# Fitting an antibody to the toxin RelE

The starting design was an antibody Fv whose heavy and light chains both rested against the addiction module toxin RelE.

Target sequence: MFKIKFKESVAKDLKKISKVEISKILTKIETDLPTKAEILPNLKGEFLGLKKYRIGDYRVIFCLLDETTILITRIGHRGSVYKVK

Starting design: VH: QVQLVESGPEMRKPGESLKISCKTSGYSFSDYPHAWVRQLPGKGLQWMGIIWDAIDLIRYHPSVQGHVTMSTDSSLTTAYLQWSSLKASDTGIYYCARVGVSKYDLLILDSWGQGTLVTVSS VL: DIQLTQSPDSLAVSLGERATINCKSSQSLLYKYVKKNKLAWYQHKSGQPPKLLFFWASNRASGVSDRFSGSGSGTDFTLTIDNLQAEDVALYYCQHTSYYKLNFGQGTKLEIK

The predicted pose of the binder on its target:
Amino acid sequence: MFKIKFKESVAKDLKKISKVEISKILTKIETDLPTKAEILPNLKGEFLGLKKYRIGDYRVIFCLLDETTILITRIGHRGSVYKVK
Amino acid sequence: QVQLVESGPEMRKPGESLKISCKTSGYSFSDYPHAWVRQLPGKGLQWMGIIWDAIDLIRYHPSVQGHVTMSTDSSLTTAYLQWSSLKASDTGIYYCARVGVSKYDLLILDSWGQGTLVTVSS
Amino acid sequence: DIQLTQSPDSLAVSLGERATINCKSSQSLLYKYVKKNKLAWYQHKSGQPPKLLFFWASNRASGVSDRFSGSGSGTDFTLTIDNLQAEDVALYYCQHTSYYKLNFGQGTKLEIK
């Protein structure tokens, strides 16, 4: 069973998202992502070696730190989540 | 065009500090983890650690944890390996490498620096 | 942690003959979701940095001669060099990677007999 950790910067990502969507996203991260994380492919291009998980128009960017830990590195809308400010 | 160029050979005495560098070019530095791998005299290749600044990941092999420090400077596209107090047993060749991540998390060391000879003797 | 044991530690093979290097892991390296093995092979020639030969046990890296082949599954893996050439003298390593760990086998020294 994977435990979920969030990179500290994700707090800023969530501030840009409505509370209704945050609740939906976090529920999917806790209930669905652990069963899919290992089979999801790594991203191409920027941030090669990270994975994405789709929830509607939102994307959760993550990696597997170890056998029991998923690290969430970004959460955002599909149009902006890959951009670095 | 992918290049990793390490700093030159070093001679030191036990107890001295040392910082060696791995300057990269031809790719986006923060898109890849970087690794340090050493070969001690009469020994095989041993990974020392892996660092990825984009996600603040640093992982050391247990045999060097607490003895060395890895760091990066993304503005200089450079990875560093540092000792605060060298031992004679640190004598060896130190390679930096770019870590490619294959589909489903297979890590490969797909590009390597030329190696830095570190000699530590009284 | 997974331990990789190579055999032999060294071998000498005549030019034009076949060299065989084995790697055995303490646990299966088979990635159950895609039935691929998380193992790579490297060549390390004197005075040069190491060079990737194979990933996923049998997938040839760019620029690696057809004389080399990688095979095996689960816990037992083999690197084979056919028609041995003088430039093949090197140390050879298998590697397993998982969760940002980069474990190497102890290495096998290949020489010309």

All structures here were computed, and the effect of each swap was inferred from a model's assessment of the interface, not measured. Numbering runs sequentially along each chain, and antibody residues are marked heavy or light.

Heavy Y32, W52, I55 and V101 gathered around the target's L48–L50 loop. Nearby, heavy D56 and D105 formed salt bridges with target K7 and K51, respectively. Light Y31 and Y33 hydrogen-bonded to target E38, on a helix, while light Y99 lay along target L64–E67, where a strand runs into a loop.

## The rim at target K7 and E38

The first variant paired heavy A54L with light Y33N and was predicted to boost binding. Heavy L54 kept the alanine's backbone hydrogen bond to target K7. Light N33 gave up the tyrosine's contacts with target E38 and I39, while light Y31 gained packing against that glutamate. These contacts did not readily explain the gain. Both swaps entered the baseline, the best design so far, on which each new variant was built and judged.

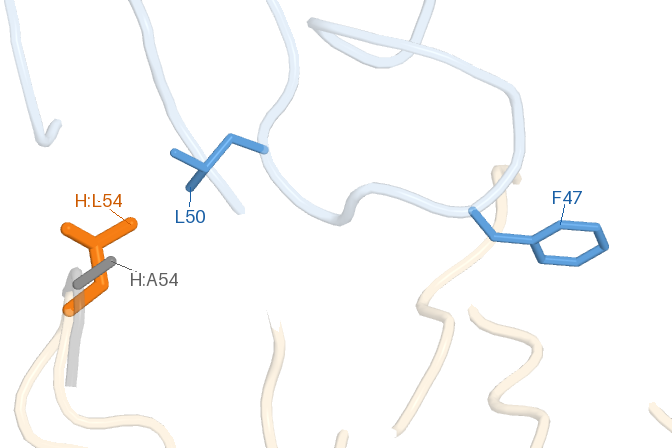
Heavy A54L near target F47 and L50, with the old side chain gray, the new one orange and target residues blue. These views use one predicted model apiece and draw its polar contacts as dashes; the description keeps to bonds found in a majority of the models.

## The central loop and neighboring strands

Heavy G100Q and V101T, with light Y100H, sharply decreased predicted affinity. Heavy V101 had rested on target G49, light Y100 had grazed target C63–L65, and heavy G100 had lacked a steady partner. The variant could not be placed with confidence, leaving its new contacts unknown.

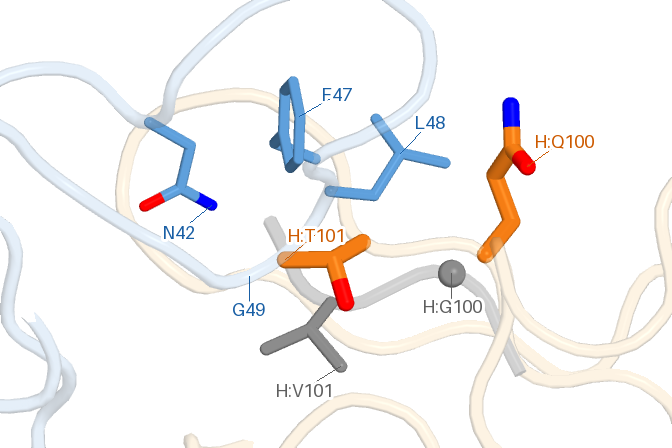
Heavy V101T and G100Q beside target N42 and F47–G49.

Combining heavy I108V with light Y99I and Y100S was expected to hurt badly. Heavy I108 had made no lasting contact, whereas the tyrosines had lined target C63–E67. No reliable pose emerged, but losing both rings may have removed a broad surface suited to that strand.

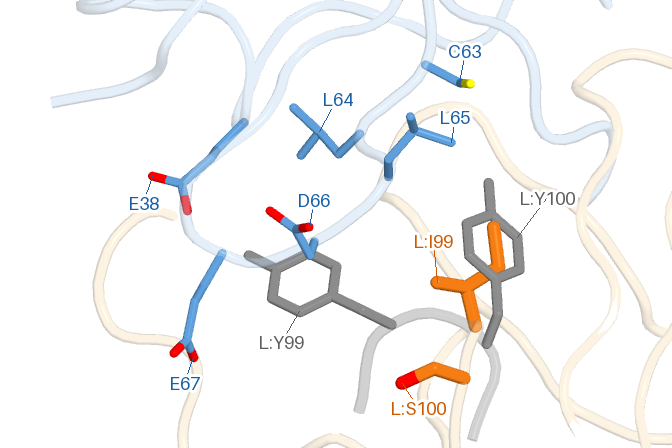
Light Y99I and Y100S, laid onto the earlier pose, with target E38 and C63–E67.

Heavy I55F, R59Q and I108L were predicted to diminish binding greatly. In the baseline, heavy I55 packed against target T73, heavy R59 brushed target L65, and heavy I108 had no steady contact. A phenylalanine might have crowded the strands, though the new pose was too uncertain to tell.

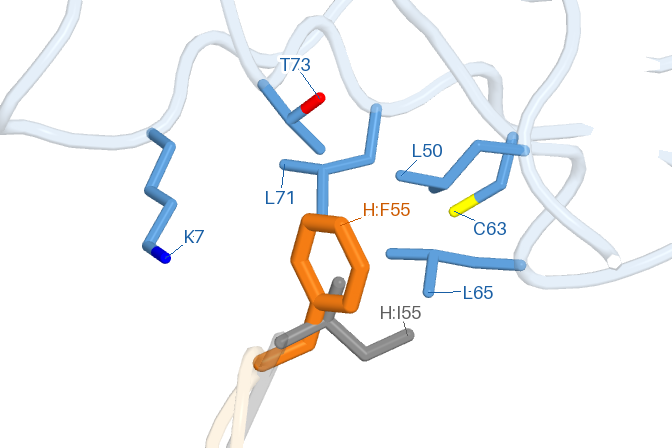
Heavy I55F, laid onto the earlier pose, near target L50, L65 and T73.

With heavy D31H and light Y99H, predicted affinity decreased. Heavy H31 reached target E46 and V84, where the aspartate had only skimmed target L48. Light H99 kept the tyrosine's contacts with target D66 and E67 but lost target L64 and L65. The smaller, more polar ring may have cost more than the heavy chain gained.

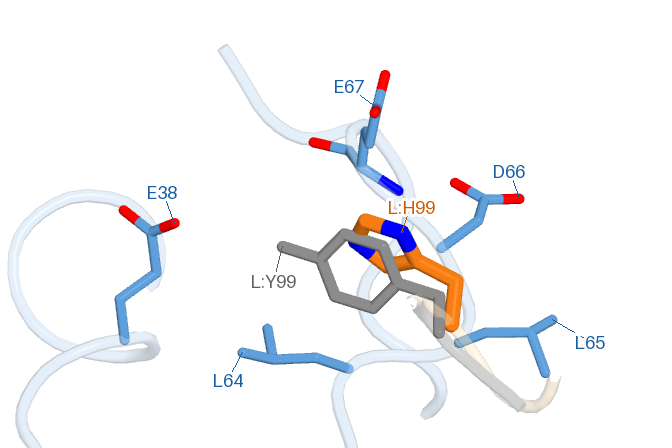
Light Y99H alongside target E38 and L64–E67.

## The central loop and the helix

A variant carrying heavy W52V with light K32Y and F55N was expected to hurt severely. Heavy V52 lost the tryptophan's packing on target G49 and L50. Light Y32 leaned on target I39 but forfeited the lysine's salt bridge to target E38, and light position 55 had no steady contact either way. New contacts elsewhere, including a salt bridge from heavy D56 to target K7, apparently did not compensate.

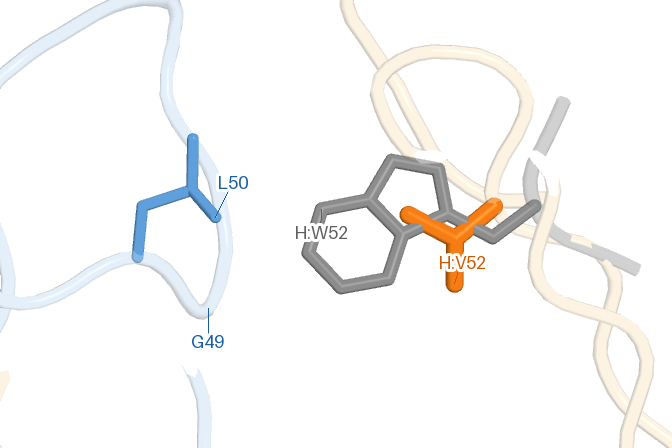
Heavy W52V next to target G49 and L50.

Predicted affinity fell steeply with heavy I55L, heavy G100S and light K32E. Heavy position 55 moved its packing from target T73 to target L50 and C63, while heavy position 100 stayed unengaged. Light E32 lost the salt bridge to target E38, and the reversed charge may have added repulsion.

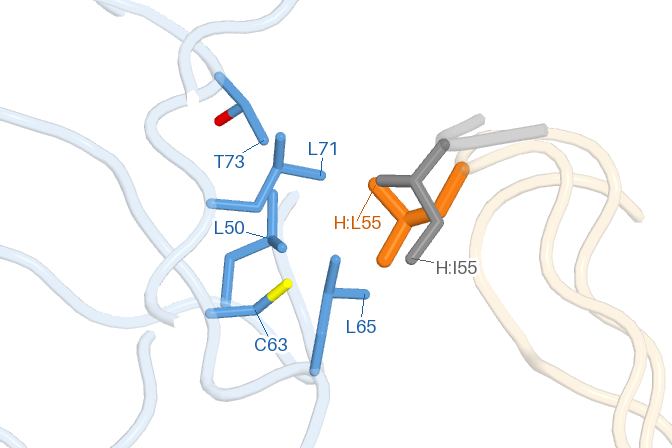
Heavy I55L among target L50, C63 and T73.

Heavy I108F with light K32T and V34L was predicted to diminish binding. Of these positions, only light K32 had steadily touched the target, and threonine lost its hold on target E38. Heavy S102 and K103 gained backbone hydrogen bonds to target N42, but the missing charge pair plausibly mattered more.

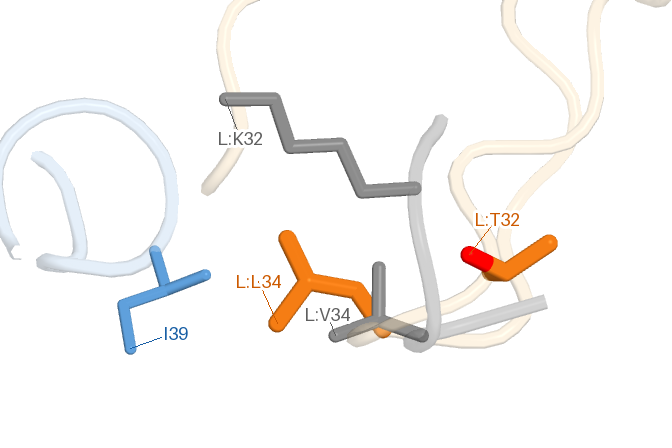
Light K32T and V34L near target I39, with the old binder laid onto the new pose.

## Both flanks of the central loop

Together, heavy L54R, heavy I55G and light F55Y were expected to hurt greatly. Heavy L54 had bonded through its backbone to target K7, and heavy I55 had packed on target T73, while light F55 had no steady partner. The model found no convincing pose, perhaps because glycine removed packing and loosened the antibody loop.

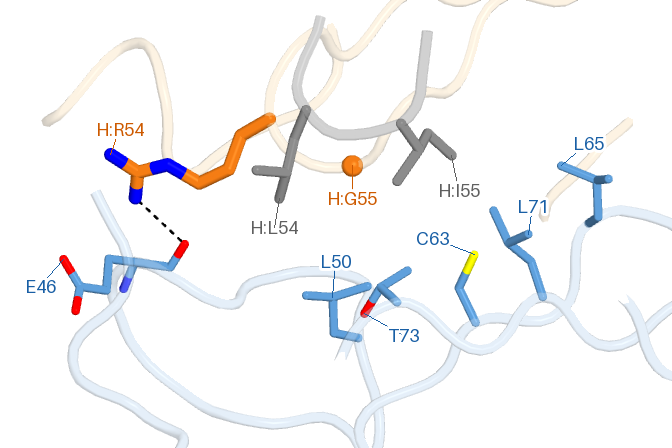
Heavy L54R and I55G with target E46, L50 and T73.

Heavy Y32H and Y104R, plus light Y99F, brought a large decrease in predicted affinity. The tyrosines had covered target L48, I39 and L64–E67, respectively. Without a dependable new pose, the loss could not be traced to any one site.

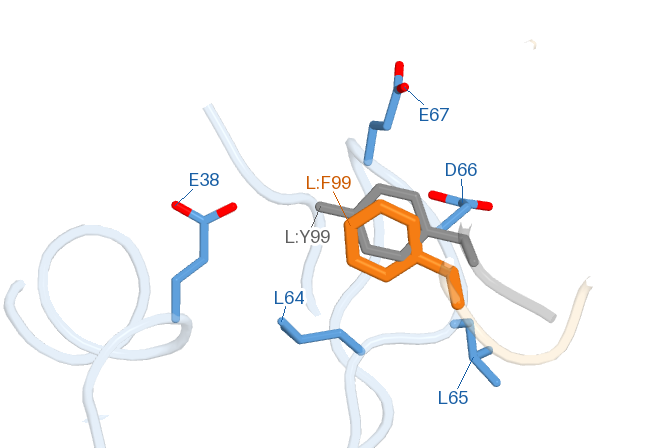
Light Y99F beside target E38 and L64–E67.

Heavy D31R, G100R and S102T increased predicted affinity. Where the aspartate had grazed target L48, heavy R31 packed against target E46 and formed a salt bridge with it. Heavy R100 brushed target L48, which the glycine had not, and heavy T102 turned a faint contact with target N42 into a backbone hydrogen bond. A long, positive side chain facing the loop's glutamate was an appealing explanation, though it was never tested alone. All three swaps joined the baseline.

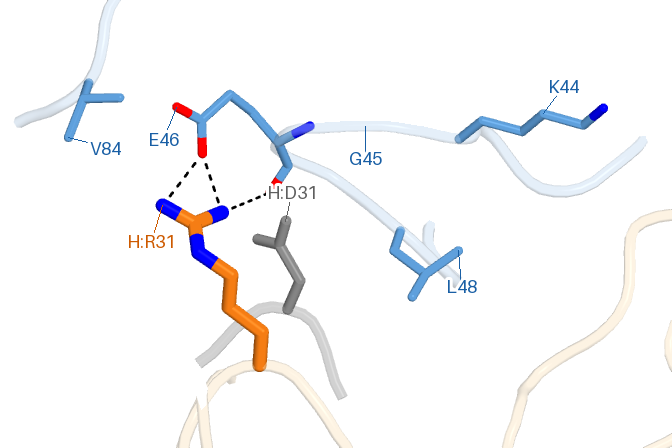
Heavy D31R near target K44–E46, L48 and V84.

## The strand around target L65

Heavy I55M with light N33Y and Y100F was predicted to diminish binding sharply. In the updated baseline, heavy I55 rested on target L50, light N33 skimmed target I39, and light Y100 lightly met target G49 and C63–L65. The variant's placement was too uncertain to show what replaced those contacts.

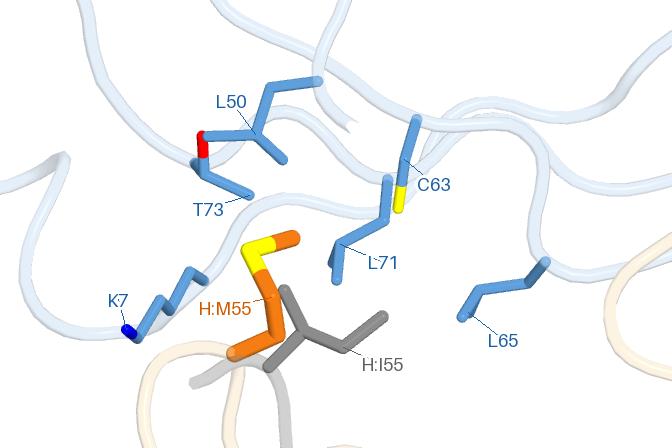
Heavy I55M amid target K7, L50, L65 and T73.

The combination of heavy L57I, heavy R59D and light Y99F was expected to hurt badly. Heavy I57 packed more fully against target L65, but heavy D59 lost the arginine's hydrogen bond to that residue's backbone. Light F99 kept its packing along target L64–E67 yet, lacking a hydroxyl, no longer bonded to target E38. Packing alone seemed insufficient, and an added negative charge may have suited this acidic stretch poorly.

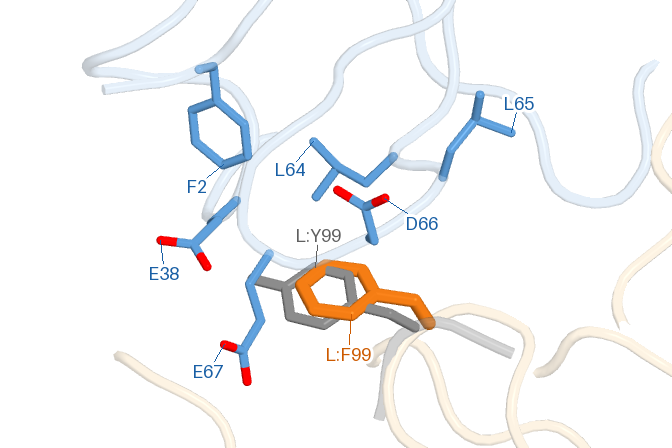
Light Y99F with target F2, E38 and L64–E67.

Predicted affinity dropped greatly with heavy V101Q and light Y99V and Y100L. Heavy V101 had packed on target N42 and G49, and the tyrosines had bordered target C63–E67. No trustworthy pose resulted, again hinting that smaller, nonaromatic side chains could not stand in for the rings.

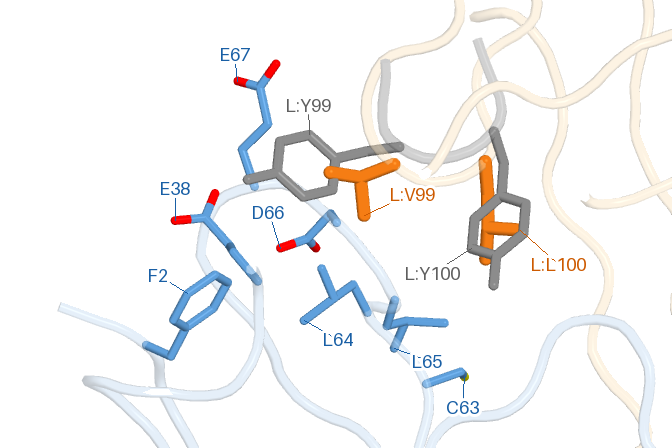
Light Y99V and Y100L near target E38 and C63–E67.

Heavy I55M and light Y100F, this time with light N33 retained, were predicted to diminish binding severely. The packing of heavy I55 on target L50 and the glancing contacts of light Y100 again gave way to an uncertain pose. This pair was therefore enough for a large loss, although either swap could have been responsible.

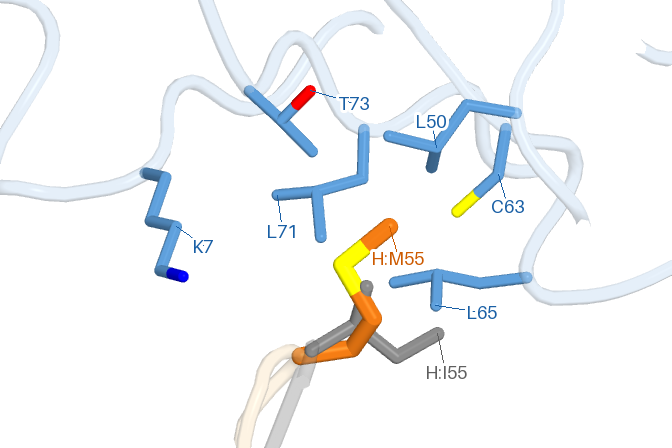
Heavy I55M beside target L50, C63, L71 and T73.

## Around target F47 and L48

Heavy P33L, W52M and D105S were expected to help. Heavy L33 packed on target L48, where the proline had made no steady contact, and heavy position 52 shifted from target G49 and L50 onto the same leucine. Heavy L54 joined them, while heavy R31 gained hydrogen bonds to the backbone of target G45 and F47. Heavy S105 surrendered the aspartate's hydrogen bond to target N42 and salt bridge to target K51. Wrapping the target's leucine in pliable, nonpolar side chains may have outweighed those losses. These swaps were carried into the baseline.

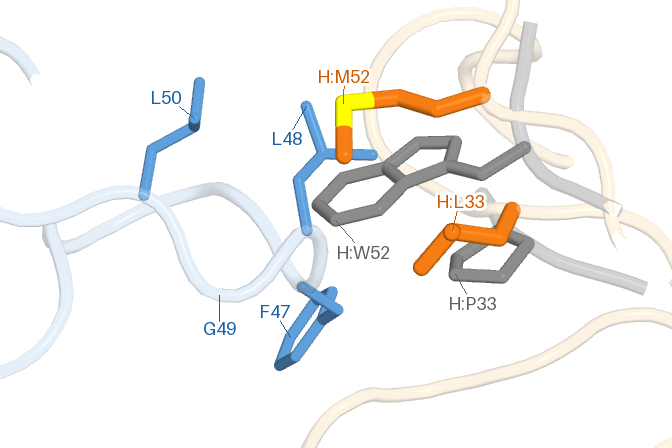
Heavy W52M and P33L around target F47–L50.

Heavy Y32H and L33Y with light Y31R sharply decreased predicted affinity. Heavy H32 lost the tyrosine's packing on target F47, and heavy Y33 only grazed target L48–L50. Light R31 brushed target E38 without the earlier hydrogen bond to its backbone. The pose shifted, and heavy R31 and M52 lost contacts with the loop, possibly because the new tyrosine was too bulky for the leucine's place.

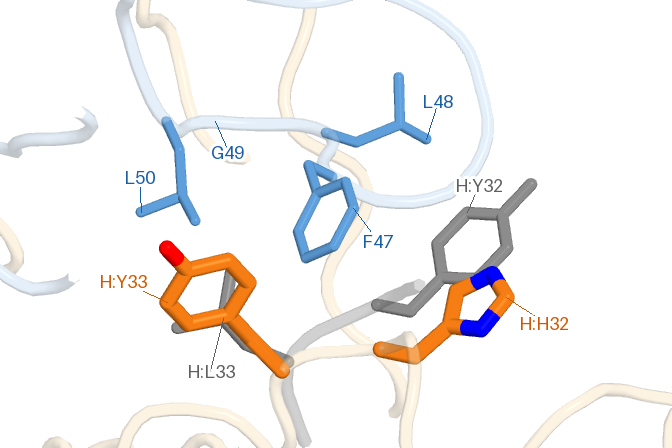
Heavy L33Y and Y32H next to target F47–L50.

Heavy Y32W, L33P and R59V were expected to hurt greatly. Heavy W32 and P33 still packed on target F47 and L48, respectively, but heavy V59 scarcely reached target L65, where the arginine had rested. Heavy R31 and R100 also lost contacts with target E46–F47, suggesting that the swaps had disturbed their neighbors' fit.

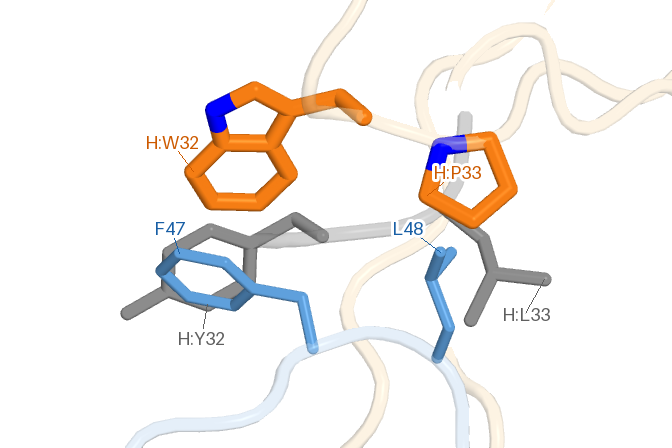
Heavy Y32W and L33P beside target F47 and L48.

## The whole interface

The best design carried heavy D31R, P33L, W52M, A54L, G100R, S102T and D105S, plus light Y33N. Its interface was modelled with confidence, and its predicted binding was far better than at the start.

Final design: VH: QVQLVESGPEMRKPGESLKISCKTSGYSFSRYLHAWVRQLPGKGLQWMGIIMDLIDLIRYHPSVQGHVTMSTDSSLTTAYLQWSSLKASDTGIYYCARVRVTKYSLLILDSWGQGTLVTVSS VL: DIQLTQSPDSLAVSLGERATINCKSSQSLLYKNVKKNKLAWYQHKSGQPPKLLFFWASNRASGVSDRFSGSGSGTDFTLTIDNLQAEDVALYYCQHTSYYKLNFGQGTKLEIK

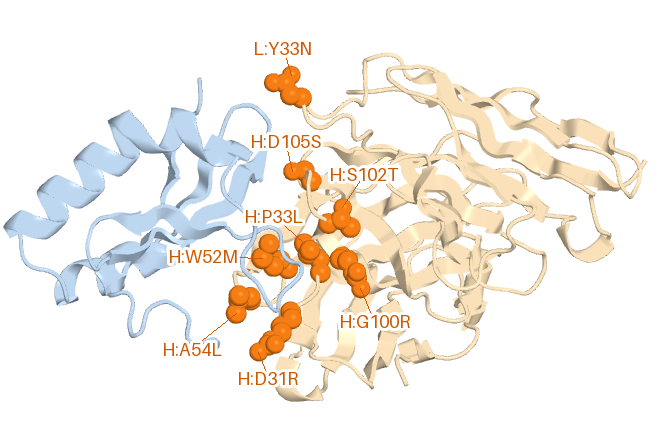
The final complex, with the target pale blue, the binder pale orange and side chains that differ from the start as orange spheres.

Because swaps always came in groups, lessons about single positions remain inferences. The predictions favored a close grip on the target's G45–G49 loop: nonpolar heavy L33, M52 and L54 around target L48, heavy Y32, R100 and V101 against target F47, and an arginine at heavy 31 lying on target E46 and bonding to the loop's backbone.

Beyond that loop, they favored isoleucine at heavy 55 against target K7 and T73, a long arginine at heavy 59 reaching target L65, and tyrosines at light 99 and 100, offering both rings and hydroxyls beside the strand. Target E38 was best met by a hydrogen bond from light Y31 and a positive charge at light 32. The changes to avoid were removing that charge, shortening heavy R59, and replacing heavy I55, heavy Y32 or the light Y99–Y100 pair, even with close chemical relatives.